# Mutating an antibody against QdtA

The target is a sugar 3,4-ketoisomerase QdtA cupin domain-containing protein from Nitrosomonadales.

Target sequence (residues unprefixed): MDKQLIQRVKLLDLVCNEDDRGSLVVIEEQDNLPFIPKRIFFINVHSSSSVRAGHSSSSEELIVAVNGAVTIDLDNGEQQISLRLEEKNKALWLRPGVWLKLTEFTPGTILLVAASILFSETQYFKKPQRLSVD

Starting Fv (heavy chain H:, light chain L:, each numbered sequentially): VH: QVQLVQSGAEVKKPGESLKISCKGSGYTSIYDAIGWVRQKPGKGLEWVGIIYLYRLDARYSPSFQGLVTFSADKSSSTAYLQWSSLQASDTAIYYCARRAYYTVIYALDVWGQGTTVTVSS VL: QSVLTQPPSASGTPGQRVTISCSGGSSIDDRRFVNWYQQLPATAPKLLIYNYNKRPSGVSDRFSGSKSGTSASLAISGLQSVDEADYFCAAWDLSTALTLFGGGTKLTVL

The two are predicted to dock like this:
């Protein structure tokens, strides 16, 4: 069940089909793809001591831990929380302007990230920004 | 409402193994983590490390890496701290504490009562 | 090798306001996720203040937290004899991605 964690941040349940061979996890427009991606990328983390991001951006993002786990610190400008993203059938949806930091990786973690605007068009900020409505 | 109850005091000799427990009662979320904190006699608090309950993966403070092992049993809501070979310098009180995700950031909001471990010849 | 520096001791008389400082090195997270713990004699620590200045349910409003630069402070107003305890700050060490505790401050109520 989808869950709003704080304003402009949701944890989405992805469709997962499981059988004896393994699992198929699905991200589709009608189900759990809340925006049209312009950009999809992977982050492959070798060291458990890595710290990444520490910014907000003008893009929406959808983040999935397809392998491993990560702690995500979140700040929408009014409230700060953290979460452990560790299930491959969960996706974190960030609206524009939400600040995040990625820490506490397991070794070999792979994050899939979908973004709503191209890298060259993305603005980055040190602090949370109010760029969308709640 | 949420409580962490730790196993009783232990008296051991150097070189012996030990496994101590931290049992949760009340509500324990699979998104929580259990941190371990050492306090030597008359000294302050030292971070030992943390175990994440969903995947049972762990992160150790560098001074404890290779010296202790964390584990947990999700069905019994119990976390464990284990030594394969105790040293006299391991004499201390060991606390477990909950790190709750989704509500706070990095705070240890529920603490066990502590387990006193004494290692002497 | 970050260190959180606290004065080793503090004192005050009943009714007084006392402030305990916590200074971090450059590797402490700029967002200052500083927490404060109270340890009464012969008891486990208890969360007193989180995220610098927020109080959990059940903590008296005599306790408050603040920040200035890379430093944090715990203030206790209307000091009472039951406040006699050790006080520890804790923060996220950016360089190691681990929790770091201050050395603790022993508060004596005179």
């Amino acid at each position: 069940m989808d869950k709003q964690l704080i304003q402009r941040v949701k944890l989405l349940d992805l469709v997962c089909n499981e059988d004896d061979r393994g699992s198929l996890v699905v991200i589709e427009e009608q189900d759990n793809l809340p925006f049209i991606p312009k950009r999809i990328f992977f982050i492959n983390v070798h060291s458990s001591s890595s710290v990444r991001a520490g910014h907000s951006s003008s893009s929406e993002e959808l983040i999935v831990a397809v392998n491993g786990a990560v702690t995500i610190d979140l700040d929408n400008g009014e409230q700060q929380i953290s979460l452990r993203l560790e299930e491959k059938n969960k996706a974190l949806w960030l609206r524009p302007g939400v600040w995040l930091k990625l820490t506490e990786f397991t070794p070999g973690t792979i994050l899939l990230v979908a973004a709503s605007i191209l890298f060259s068009e993305t603005q980055y900020f040190k602090k949370p920004q109010r760029l969308s409505v709640d | 409402q949420v409580q962490l109850v730790q196993s009783g005091a232990e008296v051991k000799k150097p070189g012996e193994s030990l496994k101590i427990s931290c049992k949760g009662s009340g509500y324990t979320s699979i998104y929580d983590a259990i941190g371990w904190v050492r306090q030597k006699p008359g000294k302050g608090l030292e971070w030992v490390g943390i175990i994440y309950l969903y995947r049972l993966d762990a992160r150790y403070s560098p001074s404890f890496q290779g010296l202790v092992t964390f584990s947990a049993d999700k069905s019994s809501s119990t976390a464990y701290l284990q030594w394969s070979s105790l040293q006299a310098s391991d004499t201390a009180i060991y606390y477990c504490a909950r790190r709750a995700y989704y509500t706070v950031i990095y705070a240890l909001d529920v603490w066990g009562q502590g387990t006193t471990v004494t290692v002497s010849s | 090798q970050s260190v959180l520096t606290q004065p080793p001791s503090a004192s005050g008389t009943p009714g007084q306001r006392v402030t305990i400082s916590c200074s971090g090195g450059s590797s402490i997270d700029d967002r200052r996720f500083v927490n404060w713990y109270q340890q009464l004699p012969a008891t486990a620590p208890k969360l007193l203040i989180y995220n610098y200045n927020k109080r959990p349910s059940g903590v008296s409003d005599r306790f408050s937290g603040s920040k200035s630069g890379t430093s944090a402070s715990l203030a206790i107003s209307g000091l009472q004899s039951v406040d006699e305890a050790d006080y520890f700050c804790a923060a996220w060490d950016l360089s190691t991605a681990l929790t770091l505790f201050g050395g603790g401050t022993k508060l004596t109520v005179l």

Every structure and binding outcome here is computed, not measured.

## H:Y52P/H:Y102D

In CDR-H2, H:Y52 rests against R84 and hydrogen-bonds to E104. In CDR-H3, H:Y102 lies against L5 and L83. What happens with proline and aspartate in their places?

Result: Predicted affinity is far lower, and the antibody cannot be placed reliably. A charge beside two leucines is probably costly, though proline may also distort its loop.

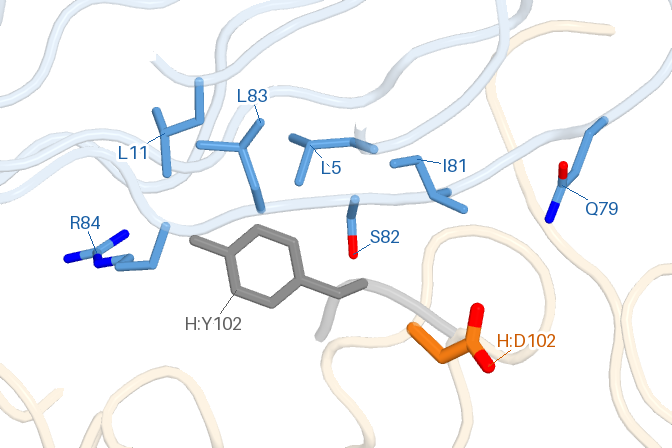
H:Y102D overlaid on the earlier pose near L5 and L83, with the old side chain gray, the new one orange and target residues blue. The close-ups each come from a single predicted structure, whose polar contacts are dashed; the discussion ignores those that don't recur across predictions.

## H:D57G/H:Y101A

H:D57 in CDR-H2 forms a salt bridge with R84 and touches T106, but sits near the like-charged E86. H:Y101 in CDR-H3 covers L83 and R84. How do smaller residues fare?

Result: This is a much poorer predicted binder, with no dependable pose. Losing support around R84 plausibly outweighs any relief from repulsion.

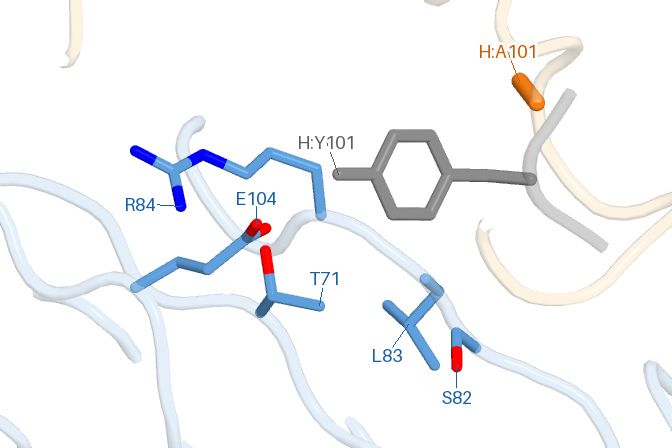
H:Y101A beside L83 and R84.

## H:T28I/H:Y54I

H:T28 in CDR-H1 has no lasting target contact, while H:Y54 in CDR-H2 leans on E86 and E87. What does isoleucine do at both positions?

Result: Predicted affinity falls sharply and the placement becomes uncertain. A purely nonpolar side chain may suit the glutamates poorly, although H:T28I could contribute.

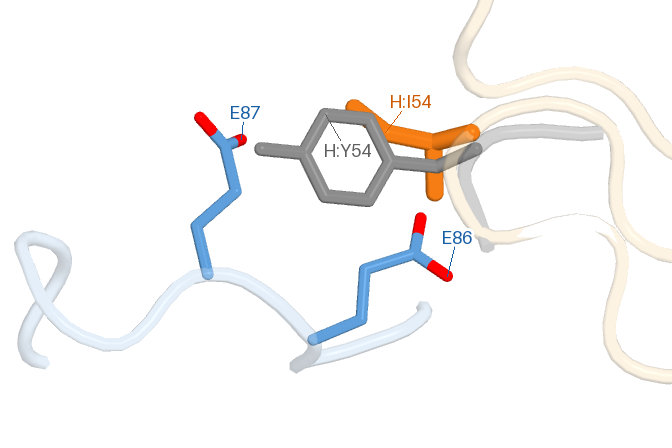
H:Y54I overlaid on the earlier pose near E86 and E87.

## H:Y52F/H:Y101T

Phenylalanine keeps the H:Y52 ring against R84 but lacks the hydroxyl for E104. Threonine replaces the H:Y101 ring over L83 and R84. Where does that leave the design?

Result: It is a far poorer predicted binder, without a convincing pose. Either lost polarity at H:52 or lost surface at H:101 could be responsible.

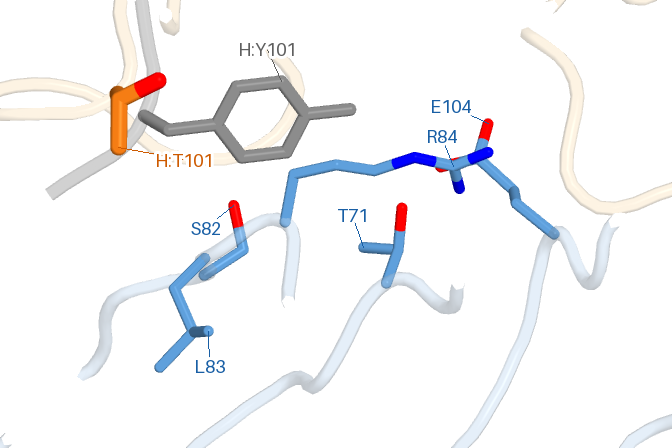
H:Y101T overlaid on the earlier pose near L83 and R84.

## H:Y52L/L:N51V

H:Y52 contacts R84 and E104, and L:N51 in CDR-L2 hydrogen-bonds to Q80. How does the interface respond to two aliphatic replacements?

Result: Predicted affinity is much lower, and no reliable complex emerges. Neither new side chain can hydrogen-bond, which may leave polar target groups unsatisfied.

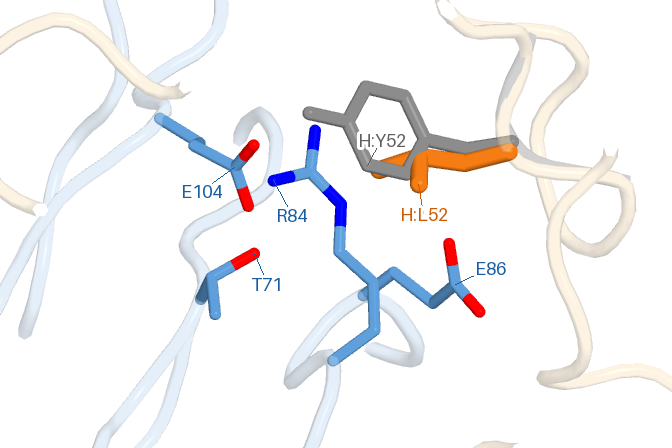
H:Y52L overlaid on the earlier pose near R84 and E104.

## H:R55G/H:Y102W

H:R55 in CDR-H2 touches G68 and E86, and H:Y102 meets L5 and L83. What follows from removing one side chain and enlarging the other?

Result: The design is a much poorer predicted binder whose position is unresolved. Tryptophan may crowd the leucines, or glycine may give up useful contact and loop rigidity.

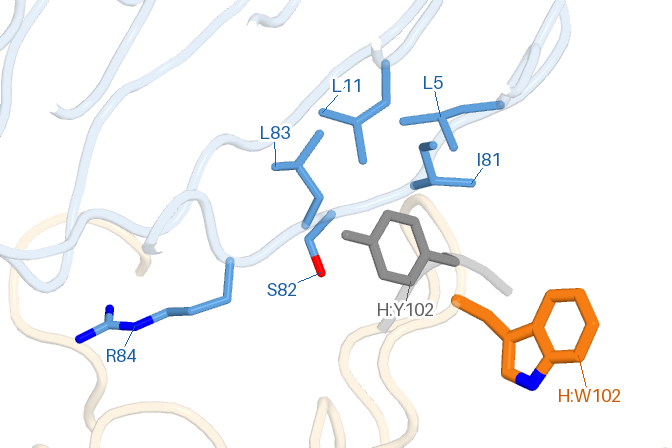
H:Y102W overlaid on the earlier pose near L5 and L83.

## H:Y52A/H:Y106Q

H:Y106 in CDR-H3 lies against D73 and hydrogen-bonds to it, while H:Y52 serves R84 and E104. How do glutamine and alanine, respectively, compare?

Result: Predicted affinity drops steeply, leaving no trustworthy pose. Glutamine can still hydrogen-bond, so ring shape may matter at one or both sites.

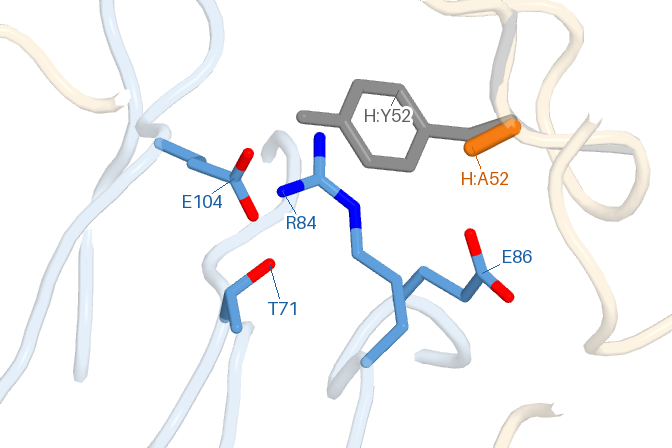
H:Y52A overlaid on the earlier pose near R84 and E104.

## H:Y52H/H:Y106H

The same tyrosines, one facing R84 and E104 and the other D73, now become histidines. What do smaller polar rings do?

Result: This is a far better predicted binder and becomes the baseline. H:H52 stays against R84 without the E104 bond, H:H106 keeps both kinds of contact with D73, and L:A97 now touches T103. Compact polar rings may fit more easily, but neither mutation can be credited alone.

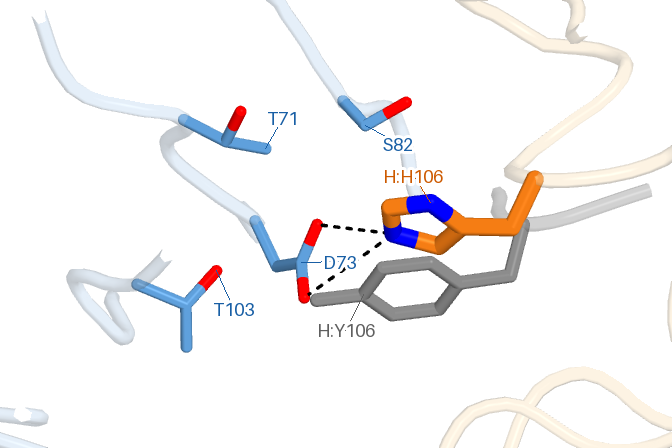
H:Y106H among T71, D73, S82 and T103.

## H:Y54R/L:L94S

H:Y54 borders E86 and E87. In this baseline, L:L94 in CDR-L3 rests on W99 and K101. What do arginine and serine bring?

Result: Predicted affinity is essentially unchanged, so neither is kept. H:R54 adds a salt bridge to E87, and L:S94 hydrogen-bonds to K101 but leaves W99. H:R55 bonds to the backbone of G68 and E86, H:I105 reaches S82, and L:A97 loses T103. The polar gains may merely offset lost packing and the cost of displacing water.

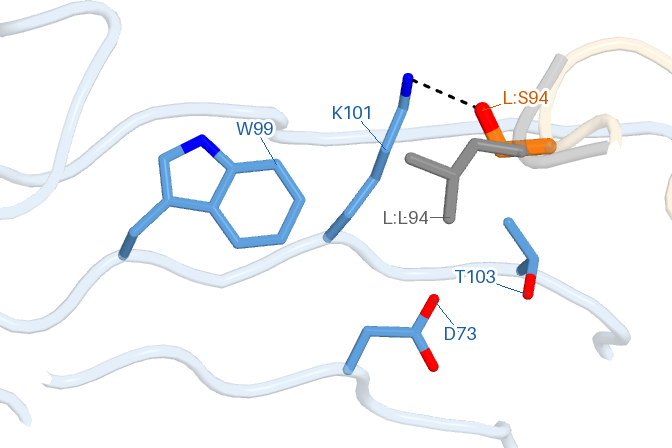
L:L94S near W99 and K101.

## L:R32K/L:S95R

L:R32 in CDR-L1 only grazes W99, and L:S95 in CDR-L3 just brushes V51. What is the effect of lysine and arginine at these margins?

Result: Predicted affinity is far lower, with the binding mode in doubt. Such faint original contacts do not explain the loss.

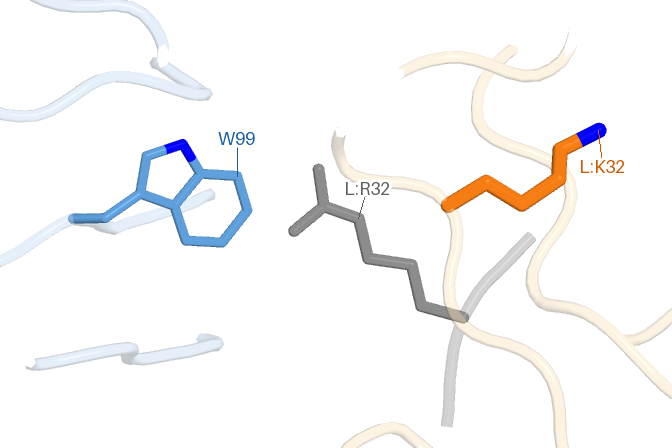
L:R32K beside W99.

## H:I105G/L:L94S

H:I105 in CDR-H3 sits against Q80 and I81, and L:L94 against W99 and K101. How does glycine pair with the serine?

Result: The design is a better predicted binder and is the new baseline. H:G105 makes no steady contact, while L:S94 again bonds to K101. H:Y101 gains a hydrogen bond to the R84 backbone, and H:Y102 extends to K3 and I81. Both tyrosines give up contacts with S82, and L:A97 loses T103. Glycine may let CDR-H3 resettle, though its effect is not isolated.

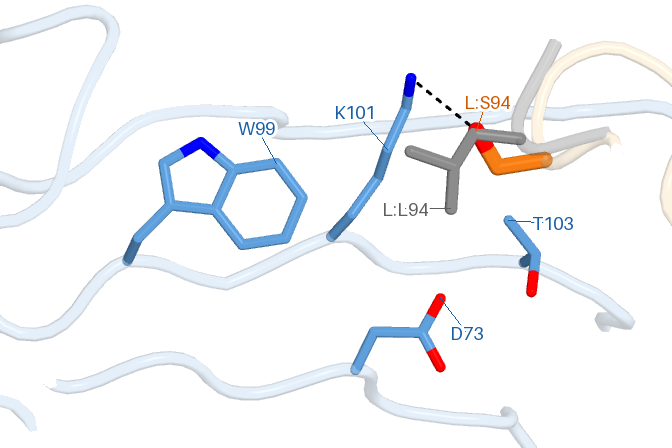
L:L94S with D73, W99, K101 and T103.

## H:R55F/H:Y102E

H:R55 now touches G68, and H:Y102 spans K3, L5, L11, I81 and L83. How are phenylalanine and glutamate received?

Result: This is a much poorer predicted binder that finds no reliable placement. Despite K3, the patch is mostly hydrophobic and probably disfavors glutamate, as it may aspartate. Losing the arginine could also matter.

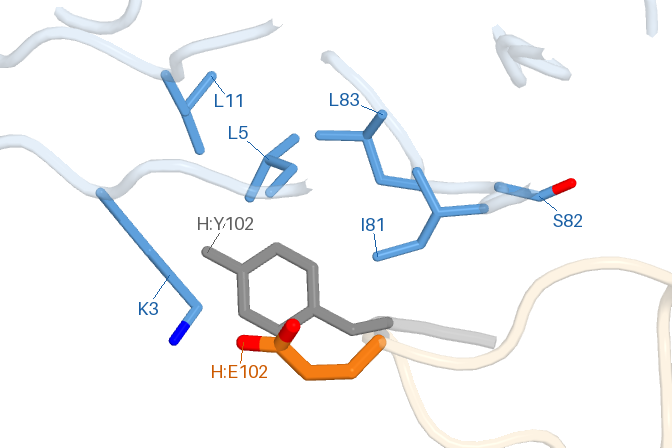
H:Y102E overlaid on the earlier pose near K3, L5, L11, I81 and L83.

## L:R31L/L:S94L

L:R31 in CDR-L1 forms a salt bridge with D75 and lies along W99 and P128. L:S94 hydrogen-bonds to K101. What if both become leucine?

Result: Predicted affinity is much lower. L:L31 loses steady contact, and L:L94 touches K101 without bonding. L:R32 takes over at D75 and W99, and L:N51 bonds to the Q80 backbone, but CDR-H3 loses contacts with I81, S82 and R84. Earlier baselines tolerated L:L94, so L:R31L is the likelier cause, though unproven.

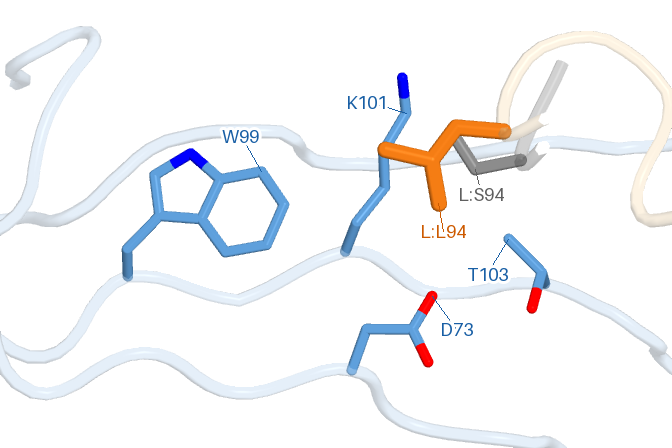
L:S94L near W99 and K101.

## H:Y101W/H:H106T

H:Y101 covers L83 and R84 and bonds to the R84 backbone. H:H106 hydrogen-bonds to D73 and S82. How do tryptophan and threonine fare?

Result: The design is a far poorer predicted binder with an uncertain pose, so the baseline stands. Tryptophan may be too bulky, or threonine too short to bridge its partners.

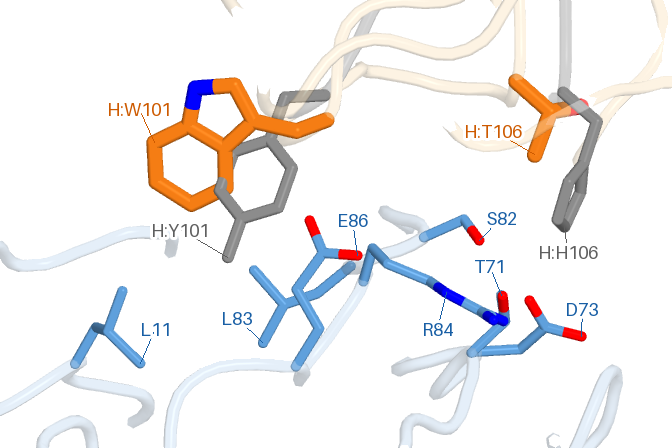
H:Y101W/H:H106T near D73, S82, L83 and R84.

## The final design and what the target favors

The best design carries H:Y52H/H:I105G/H:Y106H/L:L94S. It is a far better predicted binder than the start, with a confidently modelled interface.

Final sequence: VH: QVQLVQSGAEVKKPGESLKISCKGSGYTSIYDAIGWVRQKPGKGLEWVGIIHLYRLDARYSPSFQGLVTFSADKSSSTAYLQWSSLQASDTAIYYCARRAYYTVGHALDVWGQGTTVTVSS VL: QSVLTQPPSASGTPGQRVTISCSGGSSIDDRRFVNWYQQLPATAPKLLIYNYNKRPSGVSDRFSGSKSGTSASLAISGLQSVDEADYFCAAWDSSTALTLFGGGTKLTVL

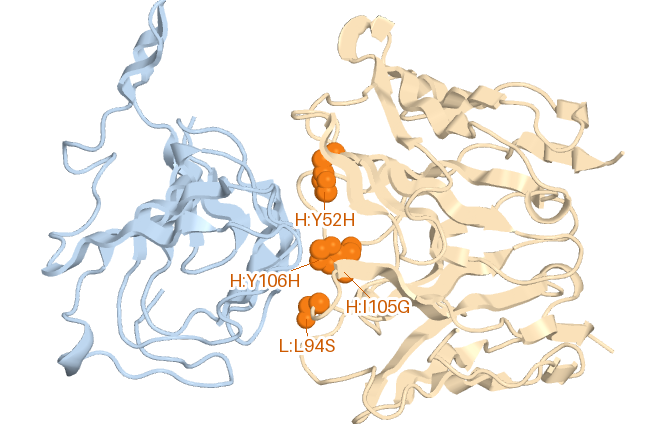
The final complex, with the target pale blue, the binder pale orange and the changed side chains as orange spheres.

Because mutations came in pairs, single-position preferences remain inferences. The predictions favor tyrosine at H:101 over L83 and R84, and at H:102 on the hydrophobic patch of L5, L11, I81 and L83. They favor compact polar rings at H:52, against R84, and H:106, bonding to D73 and S82. Glycine at H:105 works together with serine at L:94, which bonds to K101.

The best modelled interface retains salt bridges from H:D57 to R84, H:R99 to E104 and L:R31 to D75. It also keeps hydrogen bonds from H:Y31 to E87 and L:N51 to Q80, and a backbone bond between H:T103 and S82.

The predictions argue against acids at H:102, shrinking or enlarging H:Y101, removing the ring at H:106, and placing nonpolar side chains at H:52 or on the other polar contacts. An added salt bridge does not by itself guarantee higher predicted affinity.